Reading a minibinder interface on peptidyl-tRNA hydrolase

The target, a eukaryotic peptidyl-tRNA hydrolase: MVLCVRQDLNMGKGKIAAQCGHATLGAYQRAQRRNDRFLDAWTACGQKKIAVKIKDHDEMKSLSKAAKEKGLNAYAVCDAGRTQVPAGSYTVLAIGPGPEDLIDEVTGHLKLL

The starting binder, 78 residues long: NPELDAFLAKMIYIGITNPKNSKKFFKEFAKELKPIIKKMKSEEEKMAAIVAFMQIGAQYYDVDLSDIDEAVAFLKSN

Predicted starting complex, target first:
């Protein structure tokens, strides 16, 4: 699983941590509901996650589309706008769980958070 | 708002019962939501309803961010 964190929102460390938690849980629940075939393997192997930097909403949309085209699960956190970010902002995109090589085709060029 | 609460409950139910082929239902729900939010008195209330719709779409529907953005643009239009 790769967590793509928007840099243009200037979220503080605590906000980023909370939003990555929401993204992980939302992606898990979405994958579970869809009987995603990679979910059991990822869970059994320690739920590997990395966080990466993305520039803005347009890059997030492009990554989400690319993940869908490869048959990967994707989930984006929509923030209610209580702190730091405008209401309706997408803050973190989770891609996966899924095969590392397939996820790397979508996100392998991105820098670690 | 009882009308919004009933809408959101129906939207969640349909998404749960139709997880893989729900994109058409998502677009239809955007059309159903628009008159509900037009009746709202404050922009804050309208935006809270739109955020709830976006969250339900992301969680329960077979849609991507572009599909959700398209629906949100429609909901915000006059």

The target site spans a helix carrying G26, R30 and R33, another running from H57 to K68, strand residues Y75, A76, C78 and Y90, and loops holding A80, A87 and G88. The binder meets it mainly with helices 3 and 4 and the loop between them. Every structure and outcome here is computed, and none is measured. Each design is made from, and compared with, the best so far, called the working design.

What does V51L/I68L do to binder helices 3 and 4?

Result: A predicted loss. Binder residue 51 trades target A87 for C78, and binder Q55 loses its hydrogen bond to the C78 backbone. Residue 68 only grazes target Y90 either way. Leucine 51 may crowd its neighbors, but neither mutation is tested alone.

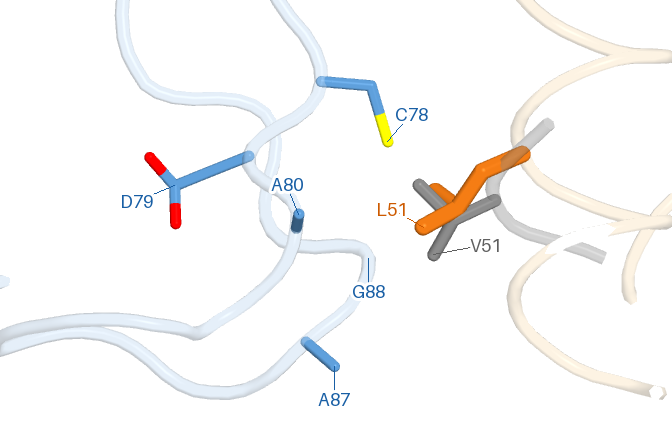
V51L near target C78, A80 and A87, with the old side chain gray, the new one orange and target residues blue. The close-ups each come from a single predicted structure, whose polar contacts are dashed; the text goes by what most predictions agree on, which may be fewer bonds.

How does D69A, in helix 4, fare?

Result: A large predicted loss, with no reliable placement of the binder. The aspartate hydrogen-bonds to target H57 and forms a salt bridge with target K61. Alanine can do neither.

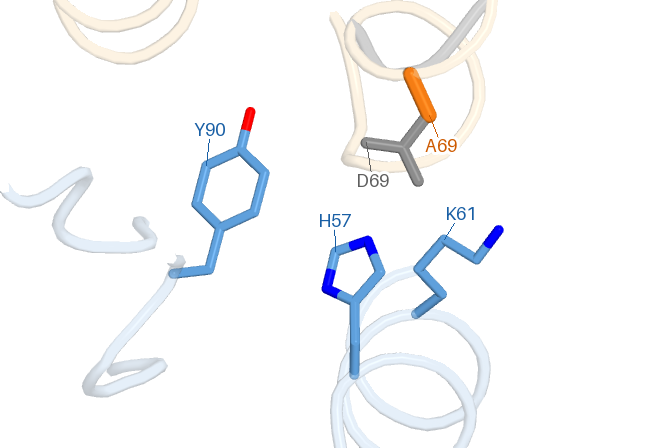
D69A laid onto the earlier pose, with target H57, K61 and Y90.

What comes of M54Q/S66D, in helices 3 and 4?

Result: The pair outperforms the start in silico and becomes the working design. Binder M54 lay against target C78, G88 and Y90. Glutamine keeps the C78 contact and hydrogen-bonds to Y90 and the G88 backbone. Binder D66 forms a salt bridge with target K61, which serine hardly reached. Either mutation, or both, could be responsible.

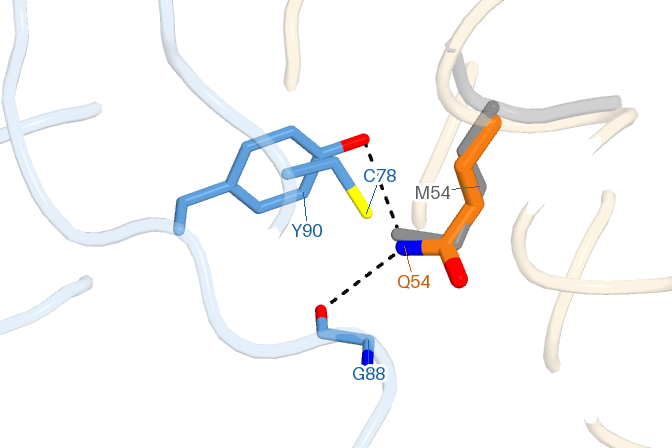
M54Q with target C78, G88 and Y90.

What happens with L65Y/I68Y in helix 4?

Result: The calculation strongly disfavors it. Binder L65 nestles among target M60, K61, A76 and Y90. Tyrosine also reaches target H57 and S64, and binder Y68 rests on Y90, but binder D69 loses its hold on H57. The added bulk may displace that polar contact.

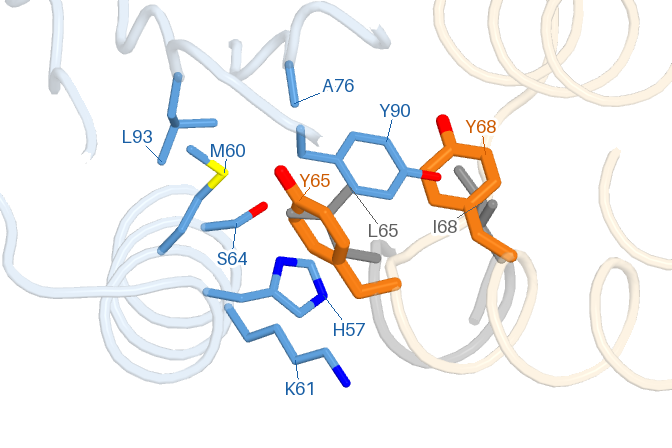
L65Y/I68Y with target H57, M60, K61, S64, A76 and Y90.

What about D69E, which keeps the charge and adds a carbon?

Result: A large predicted loss. Glutamate still bonds to target H57 and K61, but binder Q54 and Q59 lose hydrogen bonds to the backbone of target G88 and G26. The extra length probably nudges the binder out of register.

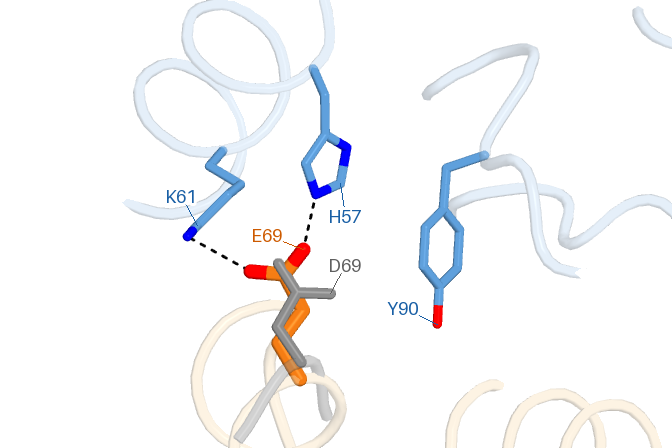
D69E with target H57, K61 and Y90.

How does D66L compare?

Result: It is less likely to bind, by the model. Leucine gives up the salt bridge to target K61 and lies against target M60, K61 and Y90. The binder shifts, and its Q54 loses the bond to target G88. The charge may help hold the pose.

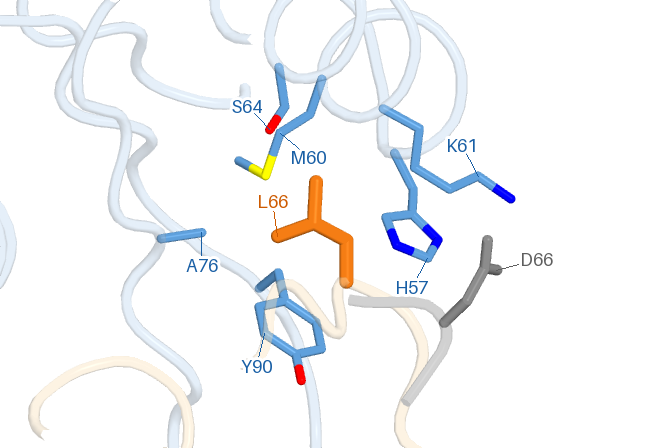
D66L with target H57, M60, K61 and Y90, the old binder laid onto the new pose.

What does reversing a charge with D69R do?

Result: It underperforms by a wide margin in silico, and no dependable pose emerges. A long, positive side chain replaces the acid that paired with target H57 and K61, and the lysine would be expected to repel it.

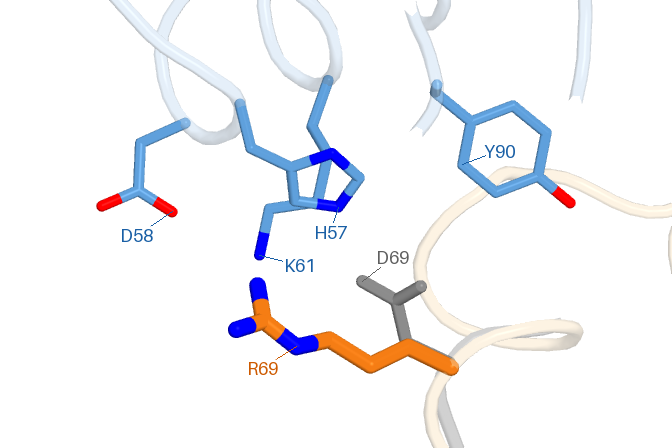
D69R with target H57, D58, K61 and Y90.

What is the effect of L8E/G15A in helix 1?

Result: A predicted gain, and both mutations are carried forward. Neither position touches the target steadily, before or after, so contacts do not explain it. Alanine generally suits a helix better than glycine, which might steady the binder's fold.

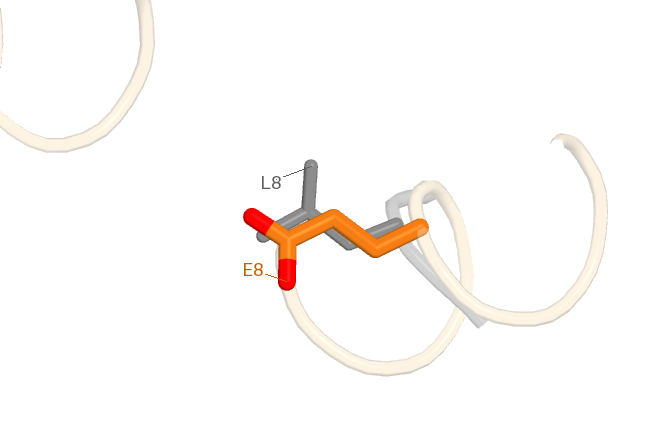
L8E, with no target residue close enough to draw.

How do two amides, I68N/D69N, fare in helix 4?

Result: The model finds this design much less likely to bind. Both asparagines hydrogen-bond to target Y90, and binder N69 keeps the bond to target H57, but its salt bridge with target K61 is gone. Neutral hydrogen bonds seem a poor substitute, though I68N may contribute too.

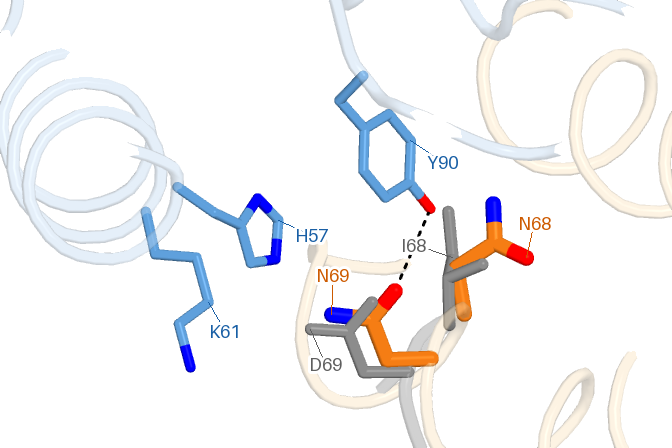
I68N/D69N with target H57, K61 and Y90.

What happens when V51L/D69E are combined?

Result: A large predicted loss. Binder residue 51 moves from target A87 to C78 and A80. Binder E69 keeps its partners, but binder Q54 again loses the bond to target G88. D69E did similar harm alone, so the share of V51L is unclear.

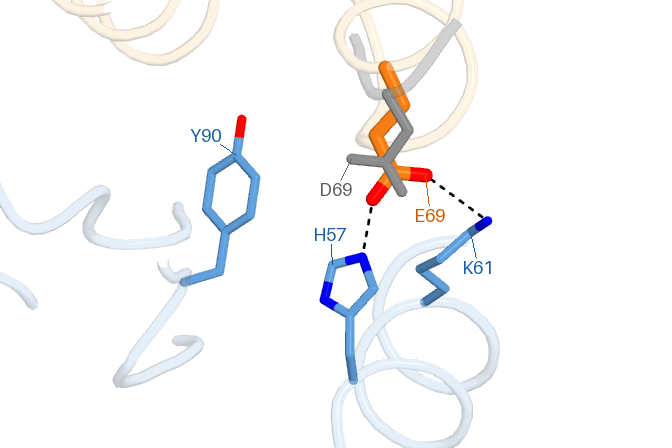
D69E with target H57, K61 and Y90.

What does D64L do in the loop between helices 3 and 4?

Result: The calculation favors it, and it joins the working design. The aspartate only brushed target K65, whereas leucine packs against it. A lysine's stem is hydrocarbon, so it can plausibly support a nonpolar neighbor despite its charged tip.

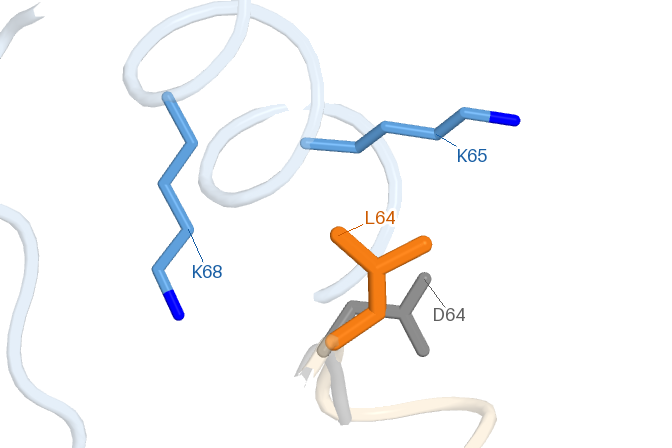
D64L with target K65 and K68.

What comes of A58M/L64D, in helix 3 and the loop?

Result: It underperforms in silico. Binder M58 keeps alanine's contacts with target R30 and Y75 and adds A76, but binder Q59 loses its bond to target G26. Restoring binder D64 gives up the packing on target K65, which could account for the loss without A58M.

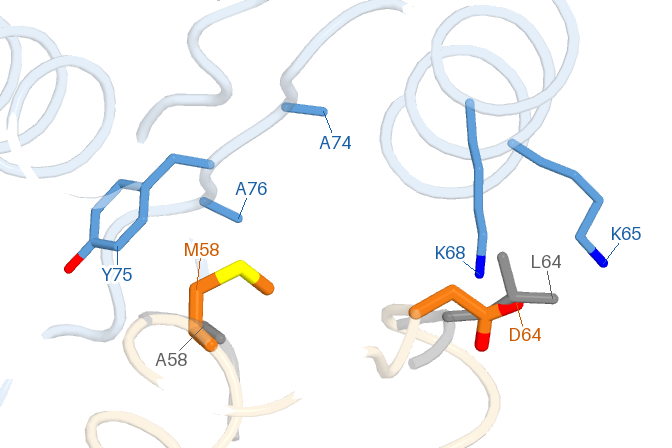
A58M/L64D with target K65, K68, Y75 and A76.

How does the single mutation L65F compare?

Result: A large predicted loss. Leucine sat among target M60, K61, A76 and Y90, while phenylalanine merely skims Y90. The binder shifts and loses its hydrogen bonds to target G26 and G88. The pocket appears not to accommodate a rigid ring well.

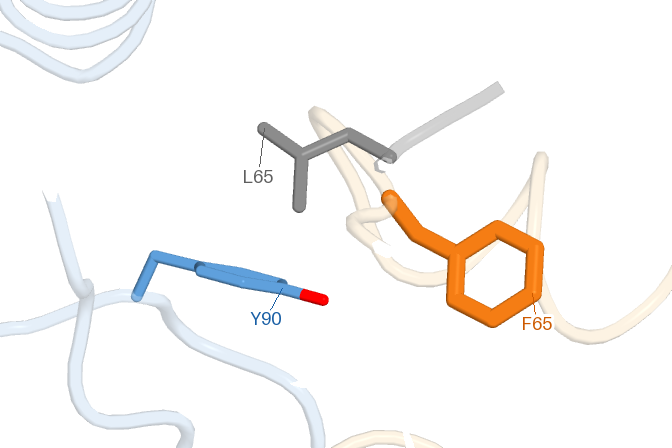
L65F with target Y90, the old binder laid onto the new pose.

What about Y60D, at the end of helix 3?

Result: It is strongly disfavored by the calculation. Tyrosine lies against target R33, while aspartate finds no steady partner, and binder A58 leaves target Y75. An acid might seem a natural match for arginine, but this one apparently prefers a broad ring to rest on.

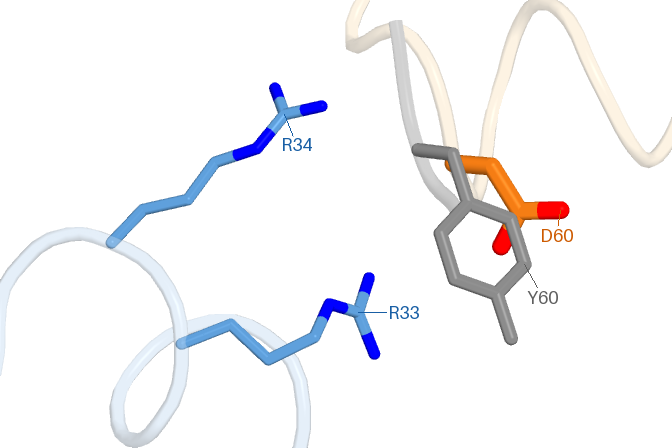
Y60D with target R33 and R34.

What does Q55F do in helix 3?

Result: The design is far less likely to bind, by the model, which cannot place it with confidence. Glutamine touches target C78 and hydrogen-bonds to its backbone. Phenylalanine is bulkier and cannot make that bond.

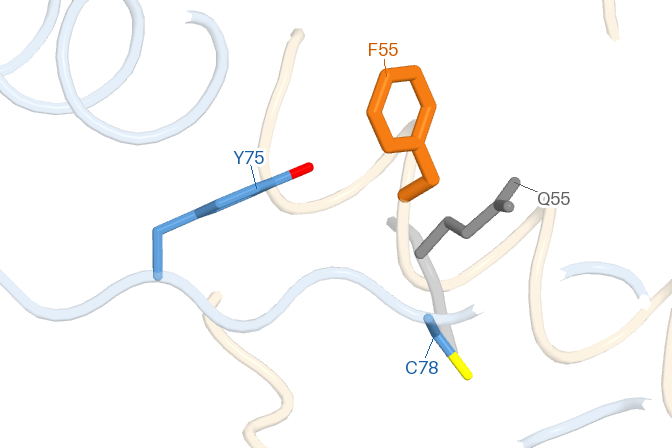
Q55F with target Y75 and C78.

How does L64F/L65A fare where the loop meets helix 4?

Result: It falls far behind in silico. Binder F64 extends its packing from target K65 to K68, but binder A65 keeps only K61, leaving target M60, A76 and Y90. The emptied pocket is the likelier cause, although the mutations are not separated.

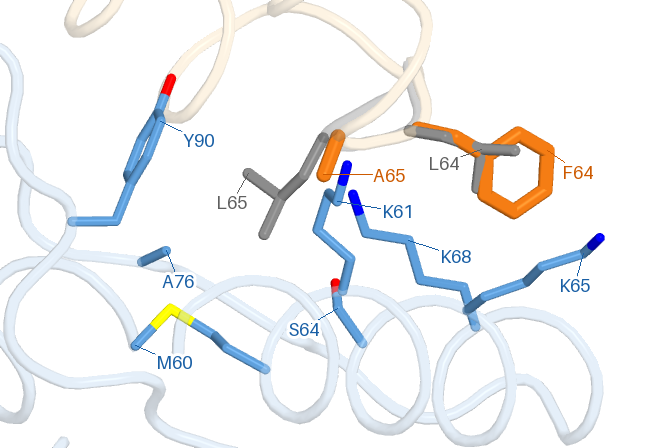
L64F/L65A with target M60, K61, K65, K68, A76 and Y90.

What happens with V51I/A58M, both in helix 3?

Result: A predicted loss. Binder I51 adds target A80 and G88 to valine's A87 contact, and binder M58 adds target A76. Meanwhile binder Q55 and D69 stop packing against target C78 and H57. Larger side chains may prop the helix away from its seat.

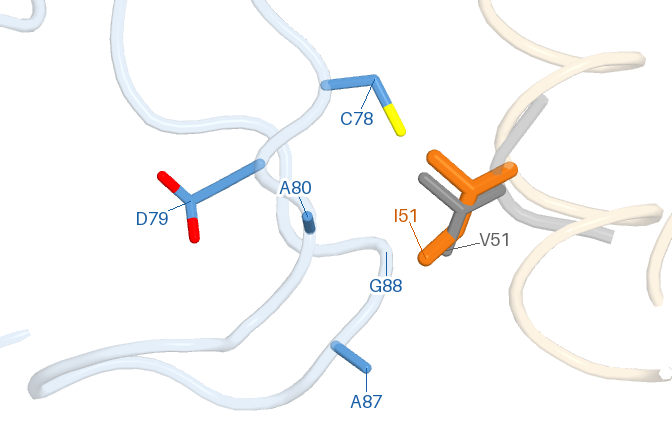
V51I with target C78, A80, A87 and G88.

What is the effect of I68W in helix 4?

Result: The calculation disfavors it heavily. Tryptophan, like isoleucine, only grazes target Y90. Binder Q55 stops packing against target C78, while binder D62 gains a salt bridge with target K68. These modest changes do not explain so large a drop.

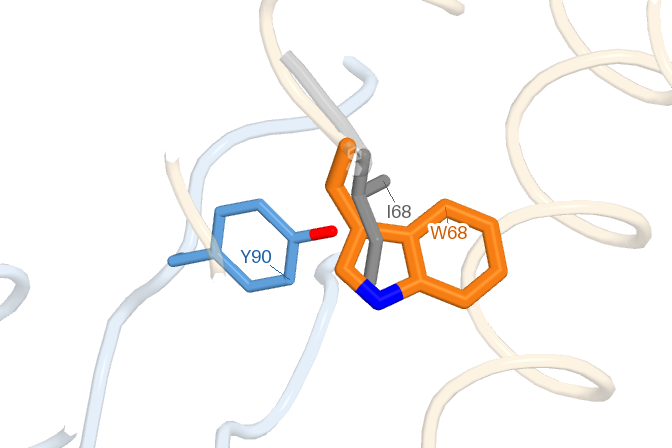
I68W with target Y90.

What comes of V51I/Q55W in helix 3?

Result: A large predicted loss, with no trustworthy pose. Binder V51 touched target A87, and binder Q55 bonded to the backbone of target C78. The earlier Q55F result casts suspicion on the ring at 55, though V51I may add to the harm.

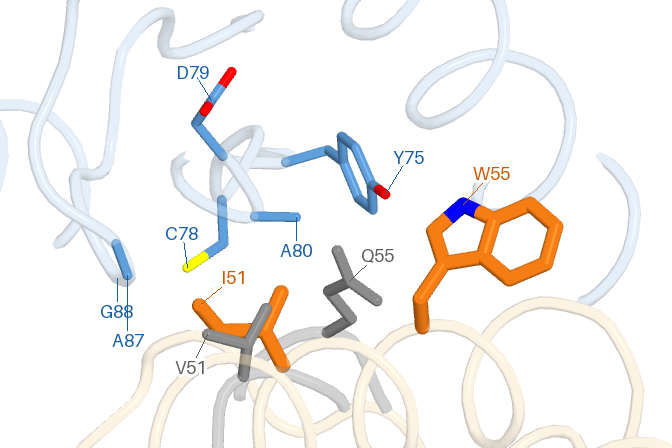
V51I/Q55W with target Y75, C78, A80 and A87.

The best design overall carries L8E/G15A/M54Q/D64L/S66D. It far outperforms the start in silico, and its interface is predicted with confidence.

Its sequence: NPELDAFEAKMIYIAITNPKNSKKFFKEFAKELKPIIKKMKSEEEKMAAIVAFQQIGAQYYDVLLDDIDEAVAFLKSN

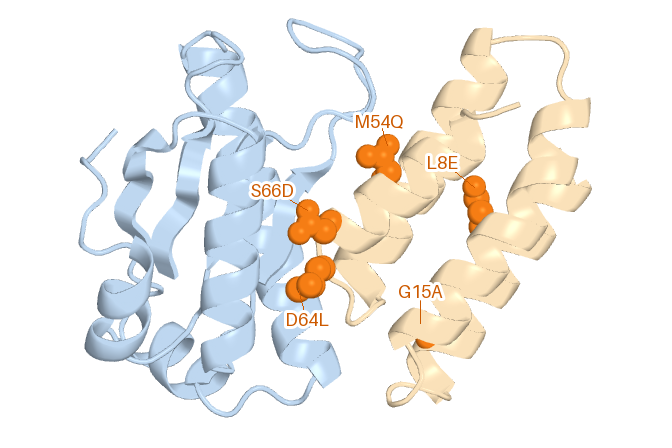
The final complex, target pale blue and binder pale orange, with side chains that differ from the start as orange spheres.

For this target, the predictions favor acids facing its K61: aspartate at binder 66, and especially at 69, where it also bonds to target H57. They favor leucine at binder 65, in the pocket of target M60, K61, A76 and Y90, and at 64, against target K65. Along helix 3 they favor glutamine at 55 for the backbone of target C78 and tyrosine at 60 for target R33. Glutamine at 54, bonding to target G88 and Y90, and the helix 1 mutations are supported only as parts of pairs. More tentatively, valine at binder 51 and alanine at 58 are best left small.

The predictions argue against rings at binder 55, 65 and 68, against emptying the pocket at 65, and against changing the length or charge of 69. Added contacts often come with a predicted loss here when they disturb those already in place.